# A nanobody against a peptidase M28 domain-containing protein

Our starting design is a 126-residue nanobody that rests all three binding loops on a peptidase M28 domain-containing protein from a marine sediment metagenome.

Target sequence, possibly a single domain: MTTKYILEGKTPKPVDNILEWGRWFETADRKVAYTKMWLDVNVSTVFLGLDHSFGRGTPILFETMIFGGKQDDYQERYHTWEEAEVGHKQACILSEGNFFEFLYTLLKVAFGPRAKKGD

Starting nanobody: EVQLLESGGGLVQAGDSLRLSCAASGRTSDVNIMGWFRQAPGKEREFVAAITRSGRRTYYADSVKGRFTISRDNAKNTVYLQMNSLKPEDTAIYYCAATVFGYSDEYGIKLYYDYWGQGTQVTVSS

Here is the predicted structure of the unmutated complex.
């Protein structure tokens, strides 16, 4: 059984009426967080509105995705808004590796073995 | 702001192939998902396909799975829809769409697009 949910503030509430759900969904702000990282990497965390456990356990209602970078395939899901906020920060931390790899590469080109030869 | 320009539409016969292109311009680095929608005369607009910025995730309507392929060229900021084995029921105006805020769930990916192109006509004759 698929359970539909809306948000009242940050709290998911089940809704049985498909028309009520649809009307809410058309206008709702489902964003938990959105962060633009360096190197065109974006981290997006949203309320799903549909229980992705499909009624078999604690509802899964939130999702983080990373767009761009090495973690572009990243997808993590959560039960609560608060878990989603924590998960969003963790995804941002994970994606910081793209910047550190870029910086390492830049520093290696600038200050690597070739640069030391000039000393 | 993002501007989208579709091309590649035309008149073809059933069974033919056609490739649509959508060139994006403006603040394209903010675009996370691009997709295609279509609208036949007298019908509501329907989702066709979508692709993430990296191209690693793609989504298709059941009616086009196995026949249509969405792809992208990030160097040109262009998304393509390769349409094979075209049928008369594929006749429609095809619209390119793009969104900054990415919904990965099936319902969200069908509804929440911030930018739309003007459309390109595809006509498939018997």
């Amino acid at each position: 059984m698929t359970t539909k949910y809306i948000l009242e503030g940050k709290t998911p509430k089940p809704v049985d009426n498909i028309l009520e759900w649809g009307r809410w969904f058309e206008t709702a702000d489902r964003k938990v967080a959105y962060t633009k990282m360096w190197l065109d990497v974006n981290v997006s965390t949203v309320f799903l509105g549909l229980d992705h456990s499909f009624g078999r356990g604690t509802p899964i209602l939130f999702e983080t995705m990373i767009f761009g970078g090495k973690q572009d395939d990243y997808q993590e899901r959560y039960h609560t808004w608060e878990e989603a906020e924590v998960g969003h920060k963790q995804a941002c931390i994970l994606s910081e590796g793209n910047f550190f790899e870029f910086l390492y590469t830049l520093l290696k080109v600038a200050f690597g073995p070739r640069a030391k030869k000039g000393d | 702001e993002v501007q989208l320009l579709e091309s590649g539409g035309g008149l073809v016969q059933a069974g033919d192939s056609l490739r649509l292109s959508c060139a994006a311009s403006g603040r394209t680095s903010d675009v996370n998902i691009m997709g295609w929608f279509r609208q036949a005369p007298g019908k509501e607009r329907e989702f066709v396909a979508a692709i993430t910025r990296s191209g690693r995730r793609t989504y298709y309507a059941d009616s086009v799975k196995g026949r249509f392929t969405i792809s992208r060229d990030n160097a040109k900021n262009t998304v393509y829809l390769q349409m094979n084995s075209l049928k008369p029921e594929d006749t429609a105006i095809y619209y390119c769409a793009a969104t900054v805020f990415g919904y990965s769930d099936e319902y969200g990916i069908k509804l929440y697009y911030d930018y739309w192109g003007q459309g390109t006509q595809v006509t498939v004759s018997s």

Numbering is sequential along each chain, without an antibody scheme. Every structure here, and every verdict on binding, comes from computation rather than measurement.

The binder's CDR1 meets the target's Tyr34, Lys36 and Asn42, while CDR2 lies by the target's Asp40, Phe67 and Asp72. CDR3 stretches from the target's strands toward its helical Phe25. Each trial alters the best design so far, called the template.

## The CDR3 loop

What follows from swapping serine 104 to aspartate?

Prediction: The variant underperforms in silico. Ser104 hydrogen-bonds to the target's Glu63 and packs against its Met65. The variant has no reliable pose, but an acid beside Glu63 would plausibly be repelled.

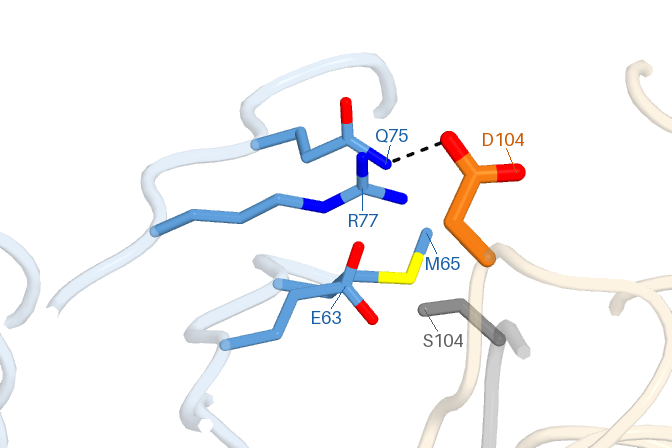
Serine 104 to aspartate near the target's Glu63 and Met65, with the old side chain gray, the new one orange and target residues blue. Throughout, dashed lines are the polar contacts of just the one model drawn; the description keeps to bonds found in a majority of the models.

How does glycine 108 to lysine fare?

Prediction: This swap is expected to weaken binding. Gly108 only grazes the target's Arg30. Lysine may bring like charges together, though the model cannot place the variant with confidence.

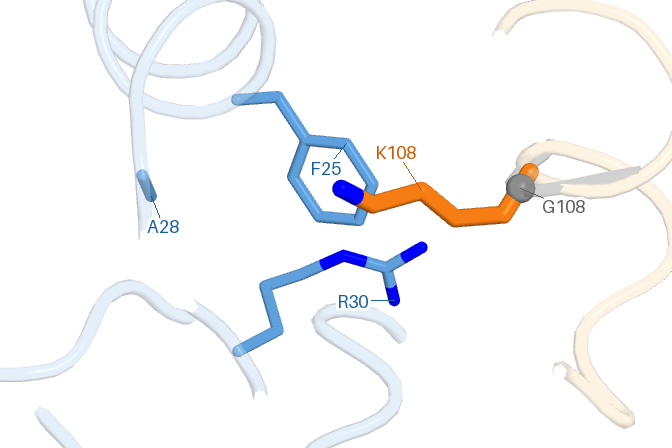
Glycine 108 to lysine, laid onto the template's pose, near the target's Phe25 and Arg30.

What about aspartate 105 to asparagine?

Prediction: It underperforms the template in silico. Asp105 forms a salt bridge with the target's Arg30 and rests on its Leu48. Losing the charge may cost that bridge, but the new pose is too uncertain to tell.

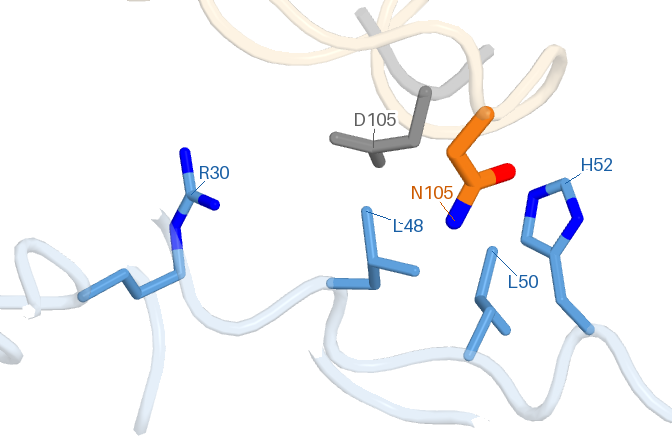
Aspartate 105 to asparagine beside the target's Arg30, Leu48 and His52.

And tyrosine 107 to glutamate?

Prediction: Modelled binding weakens, again without a dependable pose. Tyr107 lies against the target's Trp21 and Phe25, an aromatic surface that probably suits a ring better than a charge.

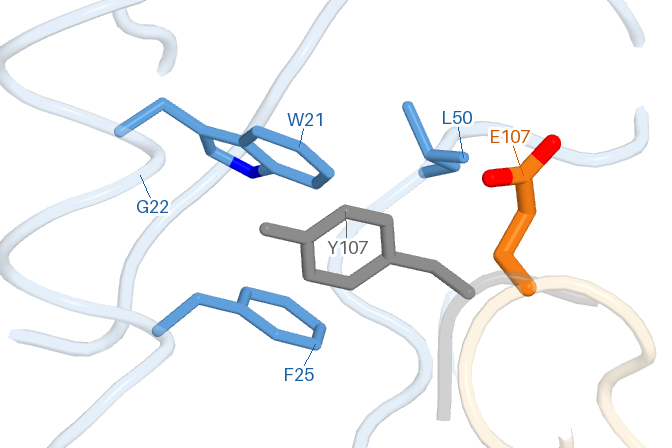
Tyrosine 107 to glutamate, laid onto the template's pose, by the target's Trp21 and Phe25.

What if we combine tyrosine 103 to serine, leucine 111 to valine and tyrosine 112 to glycine?

Prediction: The trio outperforms by a wide margin in silico and becomes the template. Tyr103 packs on the target's Arg30 and Val46, whereas serine only brushes the surface. Position 112 gives up the target's Phe25, and Val111 settles on Phe25 and Glu26, where leucine has no lasting contact. Smaller side chains may let the loop reseat, though no single swap can claim the gain.

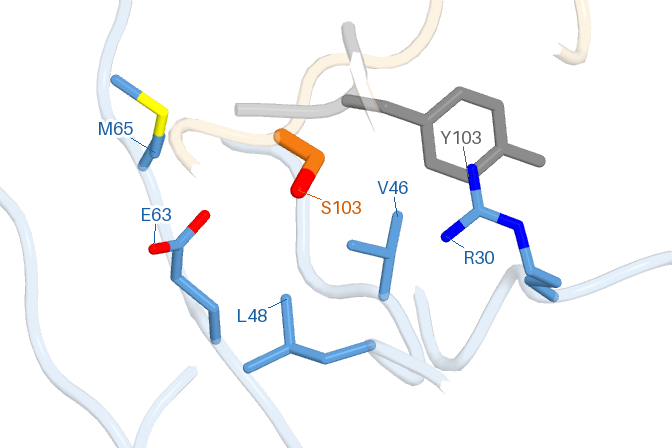
Tyrosine 103 to serine among the target's Arg30, Val46 and Glu63.

Where do glycine 102 to leucine and aspartate 105 to tyrosine take us?

Prediction: The pair is expected to weaken binding sharply. Asp105 makes only glancing contacts in this template, and tyrosine adds packing on the target's Leu50 and His52. Leu102, however, loses glycine's backbone hydrogen bond to the target's Ser44. A side chain may crowd that close approach, but the two effects cannot be separated.

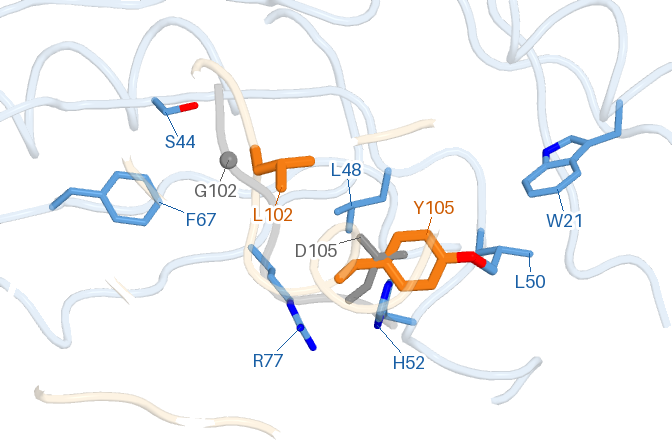
Glycine 102 to leucine and aspartate 105 to tyrosine near the target's Ser44, Leu50 and His52.

What does glycine 108 to phenylalanine do?

Prediction: It outperforms in silico and is carried forward. Where glycine skims the target, phenylalanine packs on its Arg30 and Val46 and makes a backbone hydrogen bond to Arg30. The binder's Ser103 and Asp105 also gain hydrogen bonds, to the target's Glu63 and His52 respectively. An uncharged ring seems to fill available space and steady the loop.

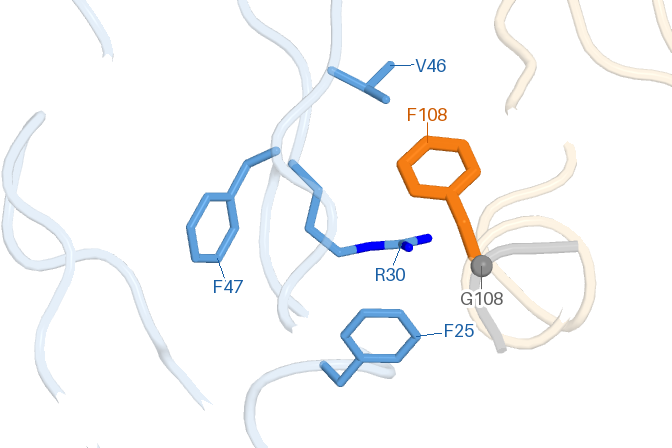
Glycine 108 to phenylalanine beside the target's Phe25, Arg30 and Val46.

## The CDR1 and CDR2 side

How do aspartate 30 to glycine, asparagine 32 to glutamine and arginine 57 to lysine fare together?

Prediction: They underperform badly in silico, leaving no trustworthy pose. In the template, Asp30 pairs with the target's Lys36, Asn32 hydrogen-bonds to its Tyr34 and Asn42, and Arg57 pairs with its Asp73. Glycine removes a charge, while the other swaps alter reach and shape. Any of them could be responsible.

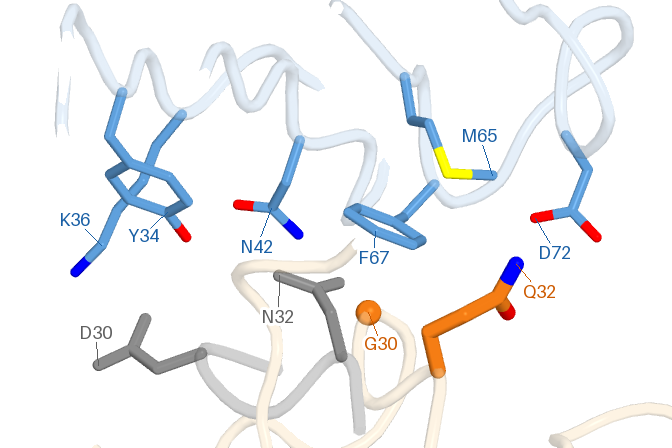
Aspartate 30 to glycine and asparagine 32 to glutamine near the target's Tyr34, Lys36 and Asn42.

What about serine 29 to asparagine?

Prediction: Computed binding is about the same, so serine stays. Both residues pack on the target's Asp40 and bond through their backbone to its Asn42. Asparagine adds a hydrogen bond to Asp40, perhaps worth little because water competes for the same groups.

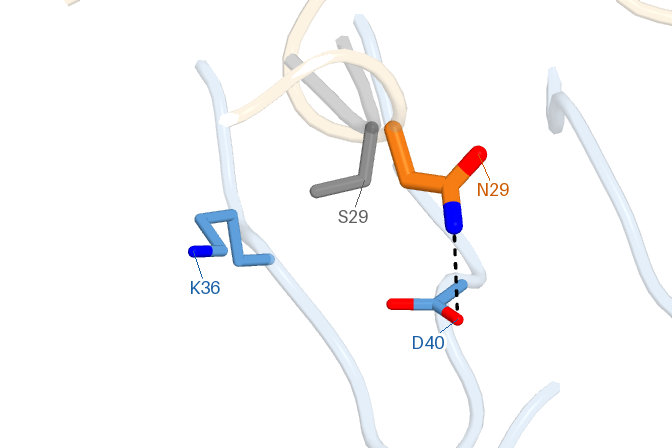
Serine 29 to asparagine beside the target's Lys36 and Asp40.

Next, what comes of serine 54 to arginine?

Prediction: The swap weakens modelled binding. Arginine trades serine's hydrogen bond to the target's Asp72 for packing and a salt bridge with its Asp40. The binder's Phe108 also loses its backbone bond to the target's Arg30, hinting that the long side chain shifts the whole fit.

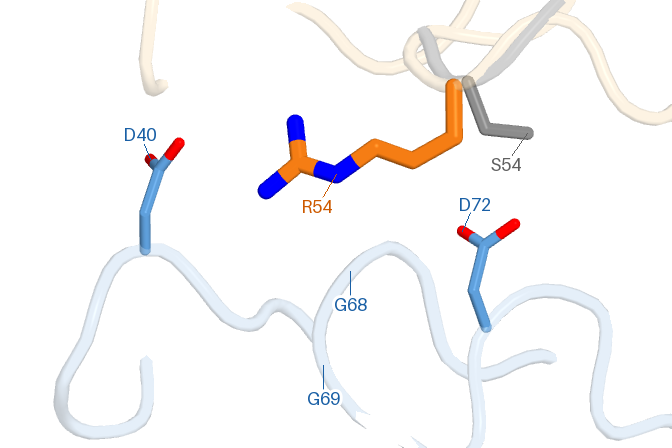
Serine 54 to arginine near the target's Asp40, Gly68 and Asp72.

## CDR3, from its base to the target's helix

What happens with phenylalanine 101 to leucine plus glutamate 106 to leucine?

Prediction: This pair outperforms in silico and becomes the template. Leu101 keeps the packing on the target's Lys31, Tyr34 and Val46 but leaves Ala33. Neither residue at 106 holds a steady target contact, and the binder's Asp114 loses its salt bridge to the target's Lys31. The contacts do not explain the gain.

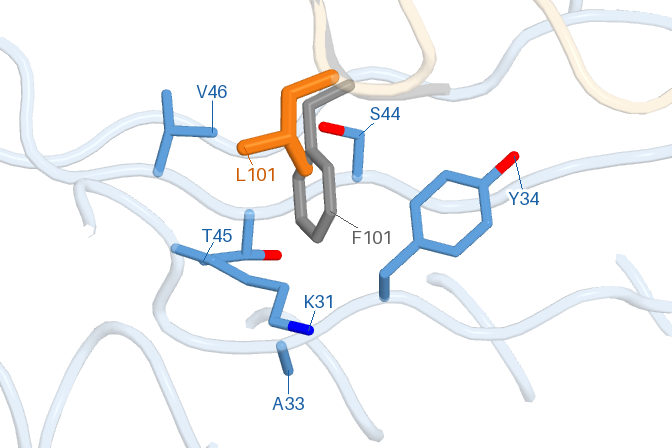
Phenylalanine 101 to leucine among the target's Lys31, Tyr34 and Val46.

And threonine 99 to alanine?

Prediction: Binding is computed to strengthen, and the template takes the alanine. Neither residue stays in touch with the target, so the effect is probably indirect, perhaps through loop shape. Elsewhere, the binder's Ser29 gains a hydrogen bond to the target's Asp40, and Arg57 packs on the target's Met65.

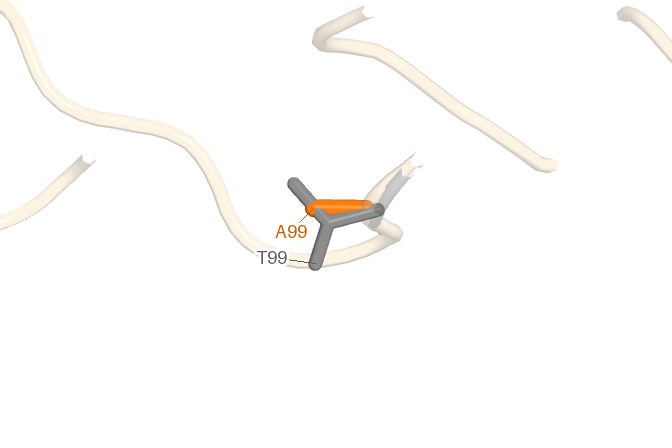
Threonine 99 to alanine, with no target residue close enough to draw.

What follows from phenylalanine 108 to methionine?

Prediction: Methionine underperforms in silico. It keeps contact with the target's Phe25 but moves toward Trp21 and Leu48, giving up the Arg30 and Val46 packing and the backbone bond. Hydrophobicity alone appears insufficient here.

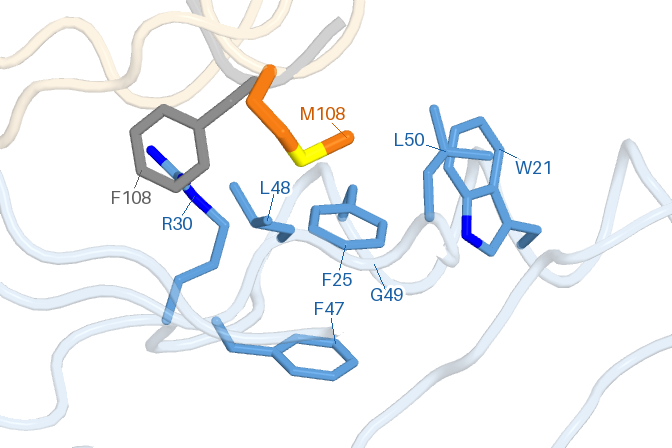
Phenylalanine 108 to methionine near the target's Trp21, Phe25, Arg30 and Leu48.

What if we pair phenylalanine 108 to glycine with glycine 112 to tyrosine?

Prediction: Modelled binding weakens greatly. Tyr112 packs on the target's Phe25 and Arg30, but position 108 loses all steady contact. A ring at 112 apparently cannot replace the one at 108, though either swap may contribute to the drop.

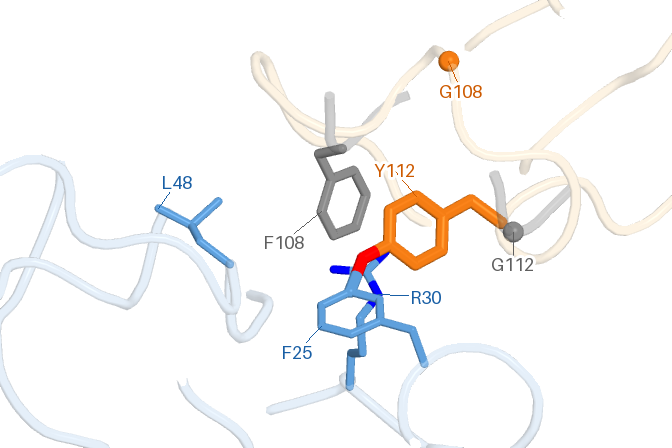
Phenylalanine 108 to glycine and glycine 112 to tyrosine by the target's Phe25 and Arg30, with the old binder laid onto the new pose.

How does phenylalanine 108 to glutamine compare?

Prediction: It underperforms the template in silico. Glutamine touches the target's Phe25 and Leu48 and hydrogen-bonds to its Arg30 and Leu48 backbone. Like methionine, it abandons the packing on Arg30 and Val46, which the new polar bonds seemingly cannot repay.

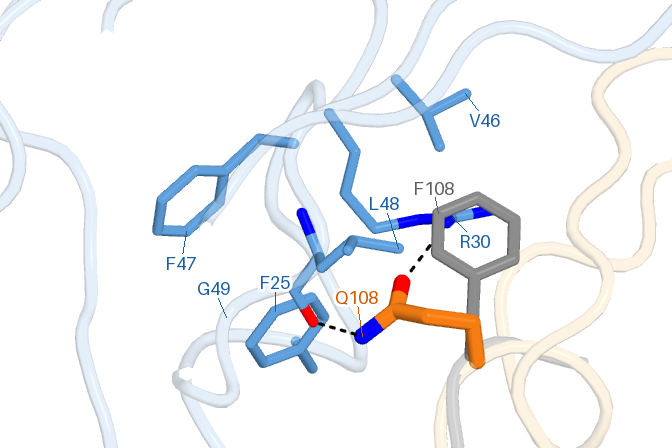
Phenylalanine 108 to glutamine near the target's Arg30, Val46 and Leu48.

## The whole interface

The best design overall is the template reached with threonine 99 to alanine. It carries Ala99, Leu101, Ser103, Leu106, Phe108, Val111 and Gly112, has a confidently modelled interface, and far outperforms the start in silico.

Final nanobody: EVQLLESGGGLVQAGDSLRLSCAASGRTSDVNIMGWFRQAPGKEREFVAAITRSGRRTYYADSVKGRFTISRDNAKNTVYLQMNSLKPEDTAIYYCAAAVLGSSDLYFIKVGYDYWGQGTQVTVSS

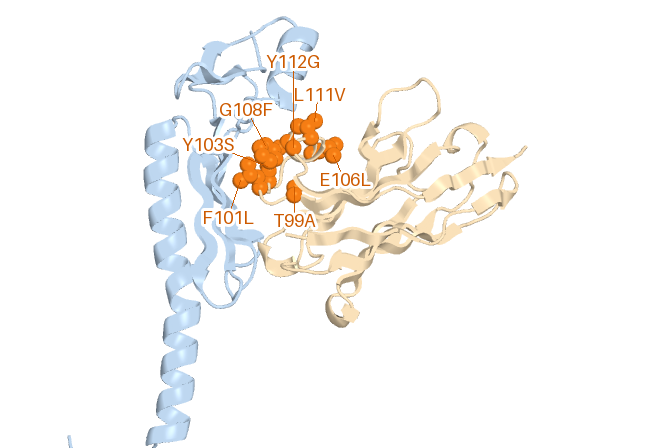
The final complex, target pale blue and binder pale orange, with side chains that differ from the start as orange spheres.

What does this target want? The predictions favor an aromatic ring at binder position 108, against the target's Phe25, Arg30 and Val46, with nonpolar support from Leu101, Tyr107 and Val111. They favor small residues at 99 and 102 to 104, where the binder's Gly102 bonds to the target's Ser44 and the serines to its Glu63. The binder's Asp30, Asn32, Ser54 and Arg57 supply polar partners for the target's Lys36, Asn42, Asp72 and Asp73, respectively. Support for Asp30, Asn32, Arg57, Leu101, Gly102, Ser103 and Val111 comes only from grouped swaps.

The predictions argue against acids at binder positions 104 and 107, replacing Asp105 with asparagine, arginine at 54, and flexible side chains at 108. An added hydrogen bond or salt bridge seems to help only when the surrounding fit survives.